# A minibinder on the helices and loops of VapC

The surface covered by this binder is a patch of helices and adjoining loops on ribonuclease VapC from Actinomycetota. It offered hydrophobic side chains, several charges and backbone groups available for hydrogen bonding.

Target sequence: MILIDVNLLLVASIEEADGHADGHRWLAQRLSGCAQVGLPWAVLTGFIRIAAQPRIWERPVPFETSLAIVRAWLSRPNAWTPEPGPAHLDILQRLLVPGGSPRHVTDAHLAAIAIEHGLIVCTLDHDFARWEPAKLRWENPLRH

Starting binder, 80 residues: REKRELYARYEVRDEDDDDRTIVITVYRVEDDDLPPYFDVRIRYYDSDGQLTVSTMFALHPKNFDDVEDEVEQLLEDLTR

At the start, the binder's fourth strand ran across this patch, supported by its third strand, a loop and its helix. Each trial was compared with the reference, meaning the best design up to that point. All structures and outcomes here were computed, and none was measured at the bench.

## The fourth strand and its neighbors

Trial 1 replaced A with V at position 58. Binder A58 had rested against target S32 and hydrogen-bonded to it through its backbone. Modelling suggested unchanged binding, and the reference stayed. V58 kept the bond, which needs no particular side chain, but lost the packing. Binder H60 also lost its hydrogen bond to the target S32 backbone, so neither lost contact seemed essential.

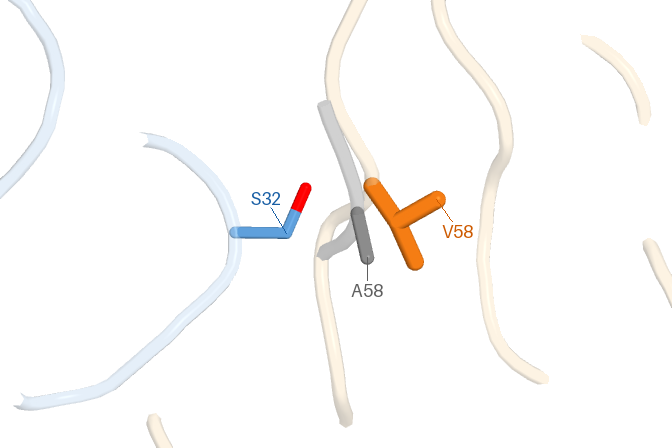
A to V at position 58 beside target S32, with the old side chain gray, the new one orange and target residues blue. Dashes in these pictures mark polar contacts in a single prediction; the description keeps to bonds found in a majority of the models.

Trial 2 replaced F with V at position 57, where the binder's ring had lain against target L31, A72 and R76. Of the two designs, the reference was predicted to be the far better binder. The variant had no reliable placement on the target. Valine was probably too short to span those residues, and this single replacement marked F57 as a likely anchor.

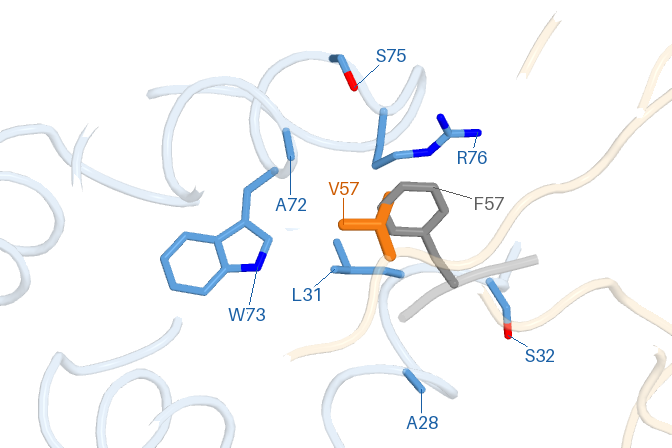
F to V at position 57, with target L31, A72 and R76 among the residues drawn.

Trial 3 combined T to V at position 52, S to P at 54 and D to H at 77. Binder T52 and S54 had paired backbone to backbone with target E15 and S13, respectively. T52 also touched target R59, while binder D77 grazed target R71. Together, the replacements loosened predicted binding and left the pose uncertain. Proline lacks a backbone NH and could have disrupted the pairing, although its effect was not isolated.

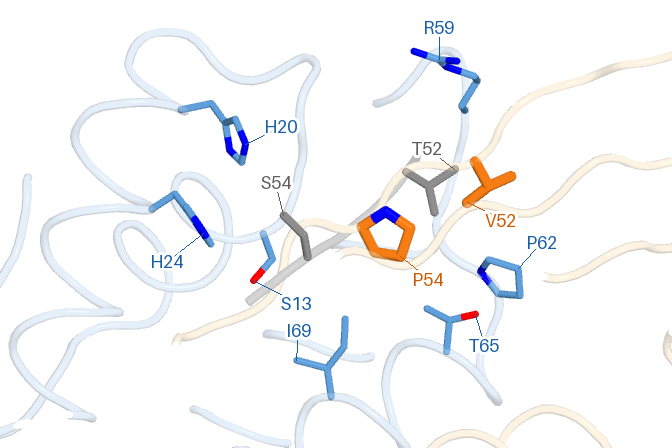
S to P at position 54 and T to V at 52, near target S13, H20, H24 and R59.

Trial 4 made I to L at position 42, A to G at 58 and L to H at 78. Binder I42 had brushed target A72, A58 had held target S32, and L78 had leaned on target A68. Binding was expected to be weaker than the reference's, and no dependable pose emerged. Glycine may have loosened the strand, or polar histidine may have been a poor partner for alanine's methyl group.

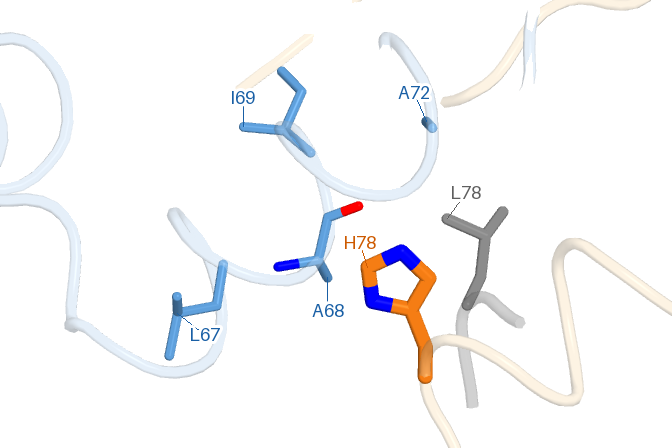
L to H at position 78 near target A68, I69 and A72, with the variant laid onto the earlier design's pose.

## Around target T65, A68 and R71

Trial 5 replaced D with E at position 77, a binder helix residue in only glancing contact with target R71. By prediction, the variant should bind about as well as the reference, which was retained. The longer acid still only skimmed R71, consistent with a peripheral role. Elsewhere, binder R20 gained a hydrogen bond to target T65, and binder A58 stopped packing on target S32.

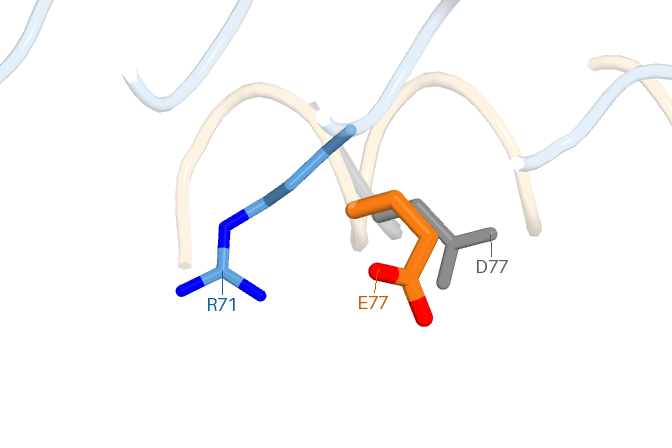
D to E at position 77, beside target R71.

Trial 6 replaced Y with F at position 44 in the binder's third strand, where tyrosine had covered target T65 and A68. Incorporating it boosted predicted affinity, and the variant became the reference. F44 kept both contacts and reached target I69. Binder V53 also picked up target I14, while binder A58 eased off target S32. Removing the hydroxyl probably let the ring settle into this largely nonpolar spot without burying a polar group.

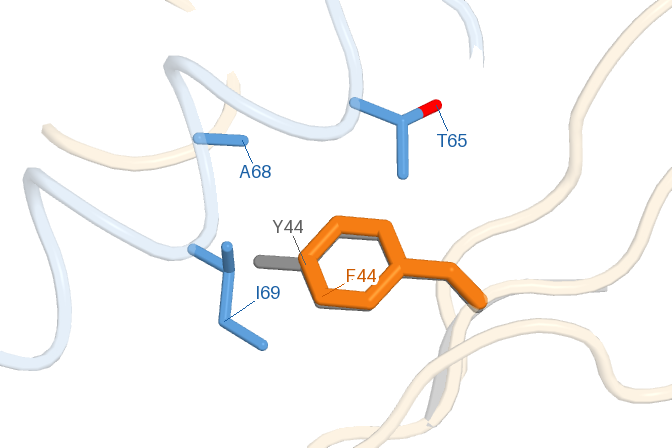
Y to F at position 44, against target T65, A68 and I69.

## The charged margins and the central strand

Trial 7 combined D to F at position 48, S to R at 54 and D to F at 77. Binder D48 had formed a salt bridge with target R59, S54 had paired with the target S13 backbone, and D77 had grazed target R71. The calculation pointed to poorer binding. F48 made no lasting contact, but R54 kept the backbone bond and added a salt bridge to target E15, a hydrogen bond to target H20 and packing on H20 and H24. F77 lay on target R71 and S75. These added contacts did not explain the decline, and showed that touching more of the target need not help.

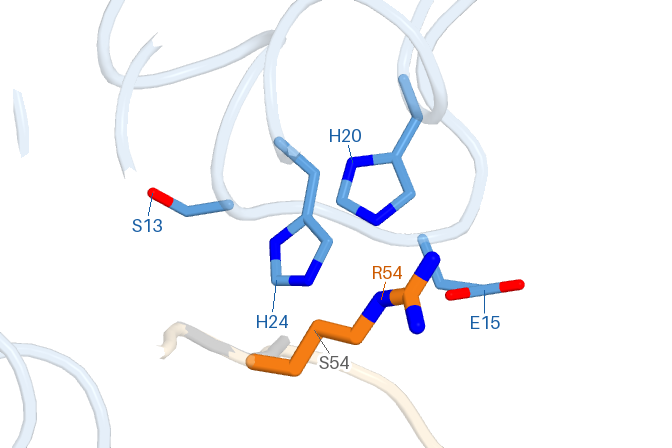
S to R at position 54, with target S13, E15, H20 and H24.

Trial 8 made D to N at position 46, M to E at 56 and R to Q at 80. Binder D46 had formed a salt bridge with target R59, M56 had covered target H24 and A28, and R80 had sat near the like-charged target R71. Of the two, the variant was the better predicted binder and became the reference. E56 kept methionine's contacts, and Q80 had no steady partner. Binder D48 and N46 made no salt bridges to R59, but the backbone of binder L51 now hydrogen-bonded to it. Relief of repulsion at R71 may have helped, as may an acid beside H24, but no replacement could be credited alone.

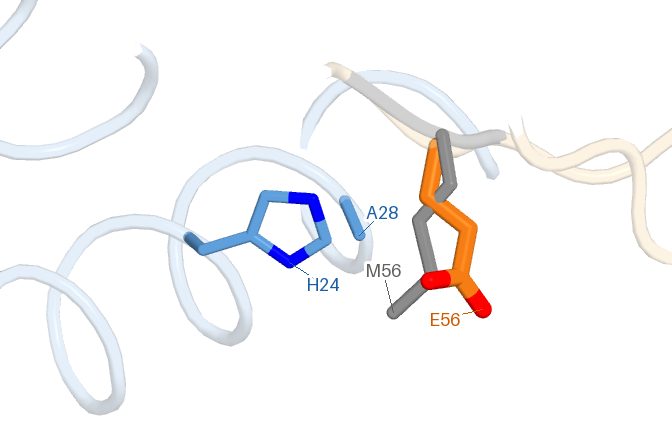
M to E at position 56, beside target H24 and A28.

Trial 9 combined F to V at position 44, L to M at 51 and V to F at 53. Binder F44 had covered target T65, A68 and I69, and L51 had touched target E15 and R59. Binder V53 had nestled among target S13, I14, V61 and I69. Built into the reference, these replacements greatly loosened predicted binding, and the pose became unreliable. Shrinking one central side chain while enlarging another plausibly left both a gap and a clash.

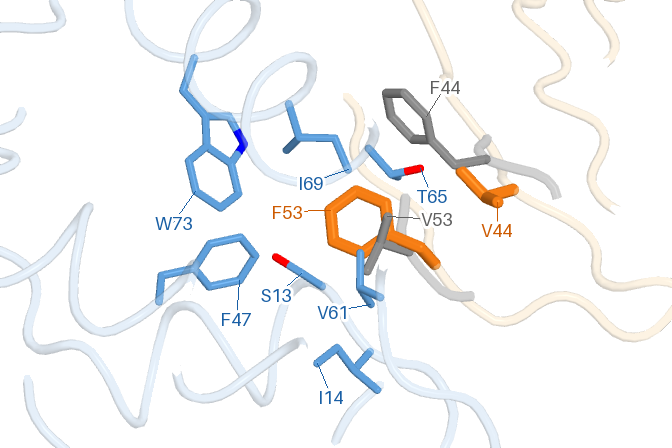
V to F at position 53 and F to V at 44, near target S13, I14, V61, T65 and I69.

## The binder's loops and the target's helical face

Trial 10 made D to F at position 14, D to S at 16 and L to I at 75. None of these binder residues had touched the target consistently. We expected stronger binding from this variant, which became the reference. F14 lay across target E64, T65 and A68, S16 hydrogen-bonded to E64, and binder R20 settled against target P62. I75 still made no steady contact. The loop probably benefited from added packing and from shedding two acids near E64, though the contributions were not separated.

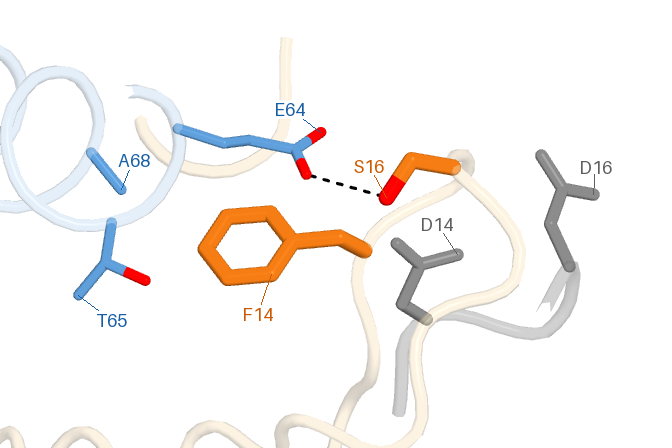
D to F at position 14 and D to S at 16 near target E64, T65 and A68, with the old binder laid onto the new pose.

Trial 11 combined R to K at position 20, S to Y at 54 and F to M at 57. Binder R20 had touched target P62 and formed a salt bridge with target E64. Binder S54 had paired with target S13, and F57 had spanned target L31, A72 and R76. The variant was predicted to bind far less tightly and could not be placed with confidence. Losing the ring at 57 was a likely cause, given trial 2, although the other replacements may have contributed.

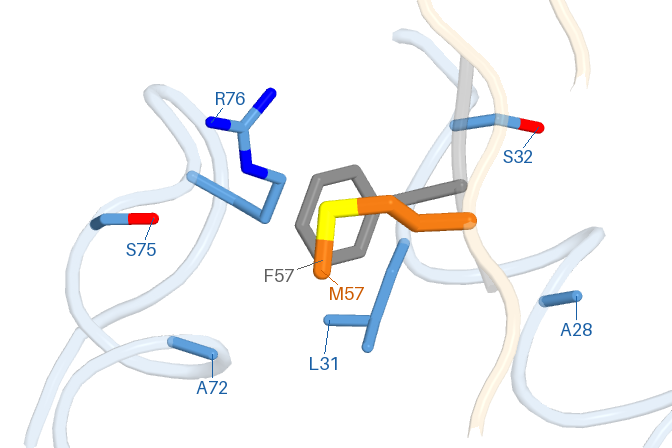
F to M at position 57, near target L31, A72 and R76.

Trial 12 made F to N at position 14, T to Q at 55 and L to H at 74. Binder F14 had covered target E64, T65 and A68, and L74 had touched target A72. Binder T55 had rested on target I69 and W73, hydrogen-bonding to the latter. Incorporating the set sharply reduced predicted affinity, with no convincing pose. Two hydrophobic contacts had been handed to polar residues, and glutamine may have been too long for threonine's niche.

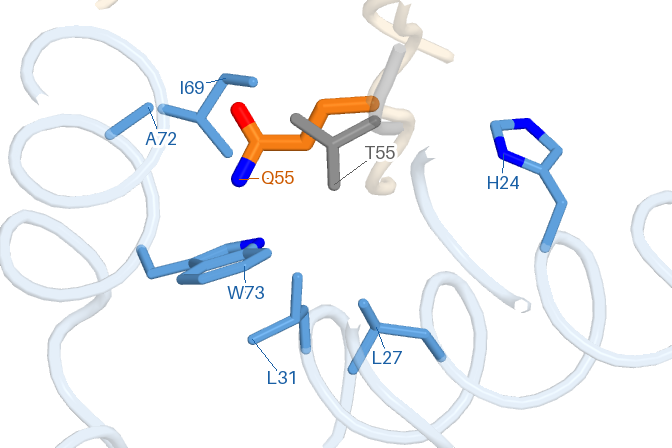
T to Q at position 55, with target L27, L31, I69 and W73 among the residues drawn.

## Around target E15, R59 and E64

Trial 13 combined K to P at position 3, T to N at 25 and Q to E at 50. Of these binder residues, only Q50 had a steady contact, with target R59. Modelling suggested essentially unchanged binding, so the reference stood. P3 and N25 stayed out of the interface, and binder Q80 came against target R71. E50 rested on R59 without forming a salt bridge, perhaps explaining why its charge brought no evident benefit.

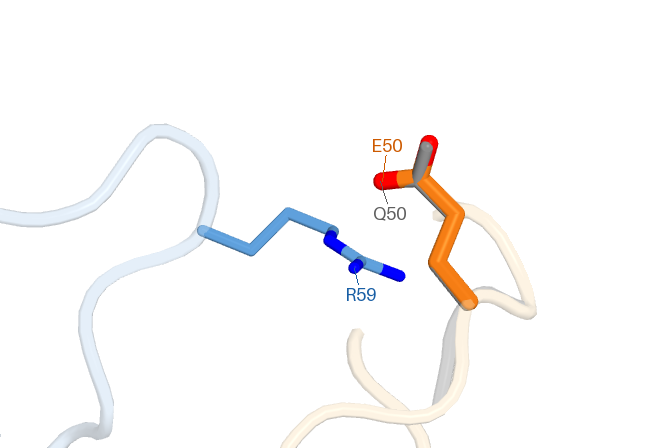
Q to E at position 50, beside target R59.

Trial 14 made F to L at position 14, Q to D at 50 and L to F at 74. Binder F14 had covered target E64, T65 and A68, Q50 had touched target R59, and L74 had touched target A72. Of the two, the reference was the better predicted binder. L14 reached only E64, D50 stayed on R59, and F74 touched target R71 and A72. Binder E70 gained a salt bridge to target R76, but binder S16 and L51 lost their hydrogen bonds and binder F57 left A72. Reduced loop coverage or crowding near F57 could have been responsible.

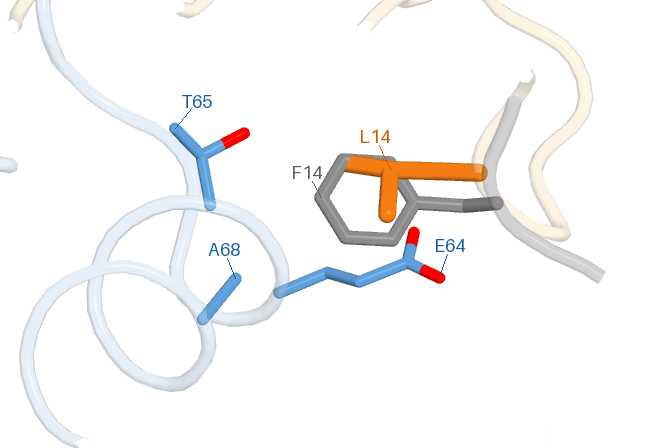
F to L at position 14, with target E64, T65 and A68.

Trial 15 replaced L with Q at position 51. Binder L51 had leaned on target E15, with its backbone hydrogen-bonded to target R59. Placed in the reference, this replacement loosened predicted binding. Q51 kept both interactions, and binder Q80 gained a hydrogen bond to target R71, so the contacts offered no explanation. A long polar side chain may simply have suited this position less well.

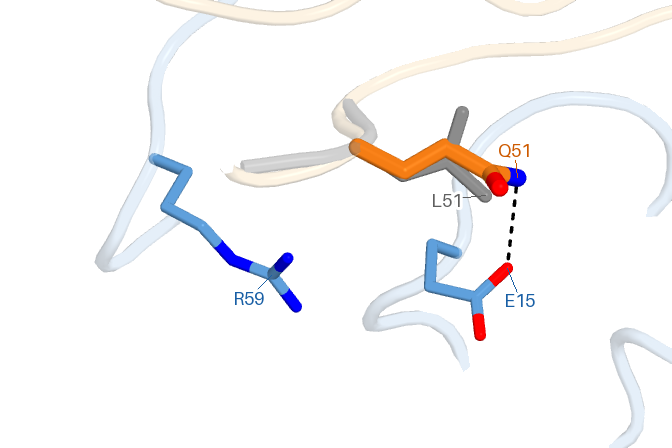
L to Q at position 51, with target E15 and R59.

Trial 16 combined Q to E at position 50, L to A at 51 and D to E at 77. Binder Q50 had touched target R59, L51 had engaged target E15 and R59, and D77 had grazed target R71. Expected binding was on par with the reference's, and nothing was carried forward. E50 and E77 kept the old contacts, while A51 retained only the backbone bond to R59. Binder R43 formed a salt bridge with E15 and binder S54 hydrogen-bonded to it, possibly compensating for the missing leucine.

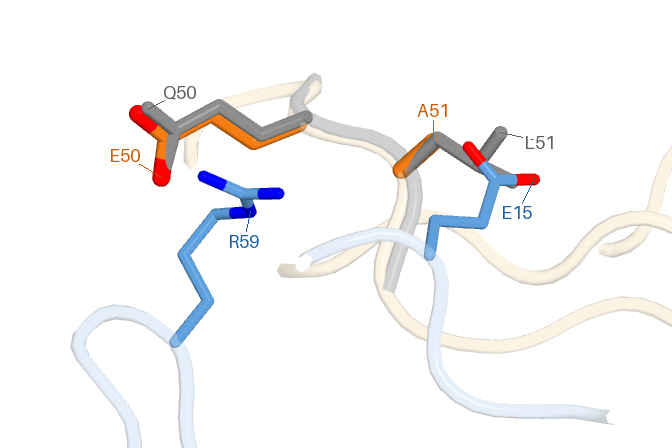
L to A at position 51 and Q to E at 50, with target E15 and R59.

## Along the length of the fourth strand

Trial 17 made V to L at position 53, F to G at 57 and L to Y at 74. Binder V53 had sat among target S13, I14, V61 and I69. Binder F57 had spanned target L31, A72 and R76, with L74 also on A72. The variant was modelled as binding far less tightly, without a trustworthy pose. Removing the side chain at 57 might have been enough, so the other replacements could not be judged.

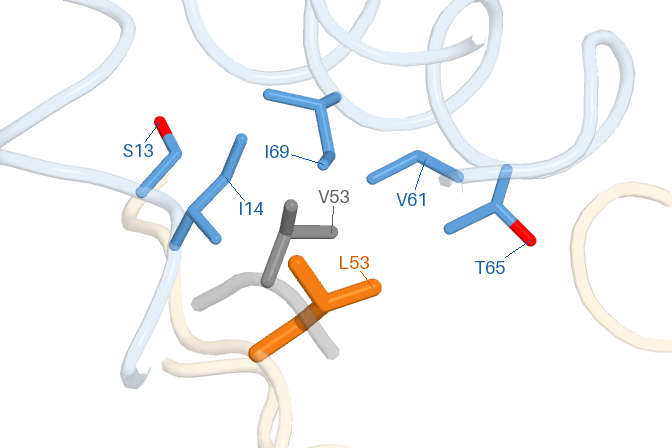
V to L at position 53, among target S13, I14, V61, T65 and I69.

Trial 18 combined F to L at position 14, L to I at 51 and A to K at 58. Binder F14 had covered target E64, T65 and A68, L51 had engaged target E15 and R59, and A58 had held target S32. Incorporating these greatly reduced predicted affinity. I51 and K58 preserved the old contacts, but L14 again reached only E64 and binder F57 again left target A72. The recurrence implicated the smaller side chain at 14, without isolating it or accounting for the size of the drop.

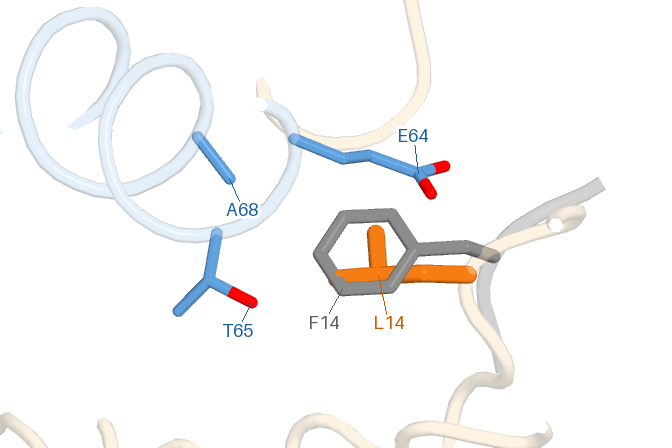
F to L at position 14, beside target E64, T65 and A68.

## What the target wants from a binder

The best design came from trial 10 and also carried the replacements from trials 6 and 8. It was predicted to bind far better than the start, with a confidently modelled interface.

Final binder: REKRELYARYEVRFESDDDRTIVITVYRVEDDDLPPYFDVRIRFYNSDGQLTVSTEFALHPKNFDDVEDEVEQLIEDLTQ

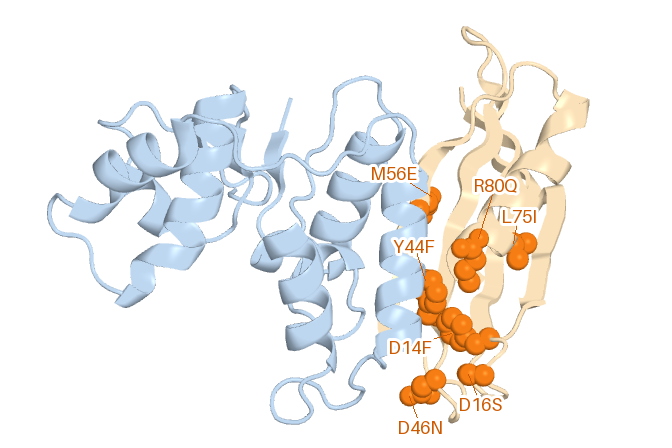
The whole final complex, with the target pale blue, the binder pale orange and side chains that differ from the start as orange spheres.

The predictions favored a strand with backbone hydrogen bonds from binder positions 51, 52, 54 and 58 to target R59, E15, S13 and S32, respectively. Along it, compact binder V53 sat among target I14, V61 and I69, and binder T55 met target W73. Binder L74 and L78 added hydrophobic cover over target A72 and A68.

They also favored three phenylalanines on the binder: F57 against target L31, A72 and R76, F44 against T65, A68 and I69, and F14 against E64, T65 and A68. Single replacements supported the first two, while the case for F14 rested on combined ones. The accepted polar arrangement put binder S16 and R20 by target E64, binder E56 within hydrogen-bonding reach of target H24, and a neutral residue at binder position 80, near target R71.

The predictions disfavored shrinking the rings, most clearly at binder position 57, and placing glutamine at 51. With less certainty, they argued against proline or bulky residues at 54, larger residues at 53 and 55, and histidine at 74 or 78. Extra acids facing target R59 brought no apparent gain, and preserving close packing and backbone pairing seemed to matter more than adding salt bridges.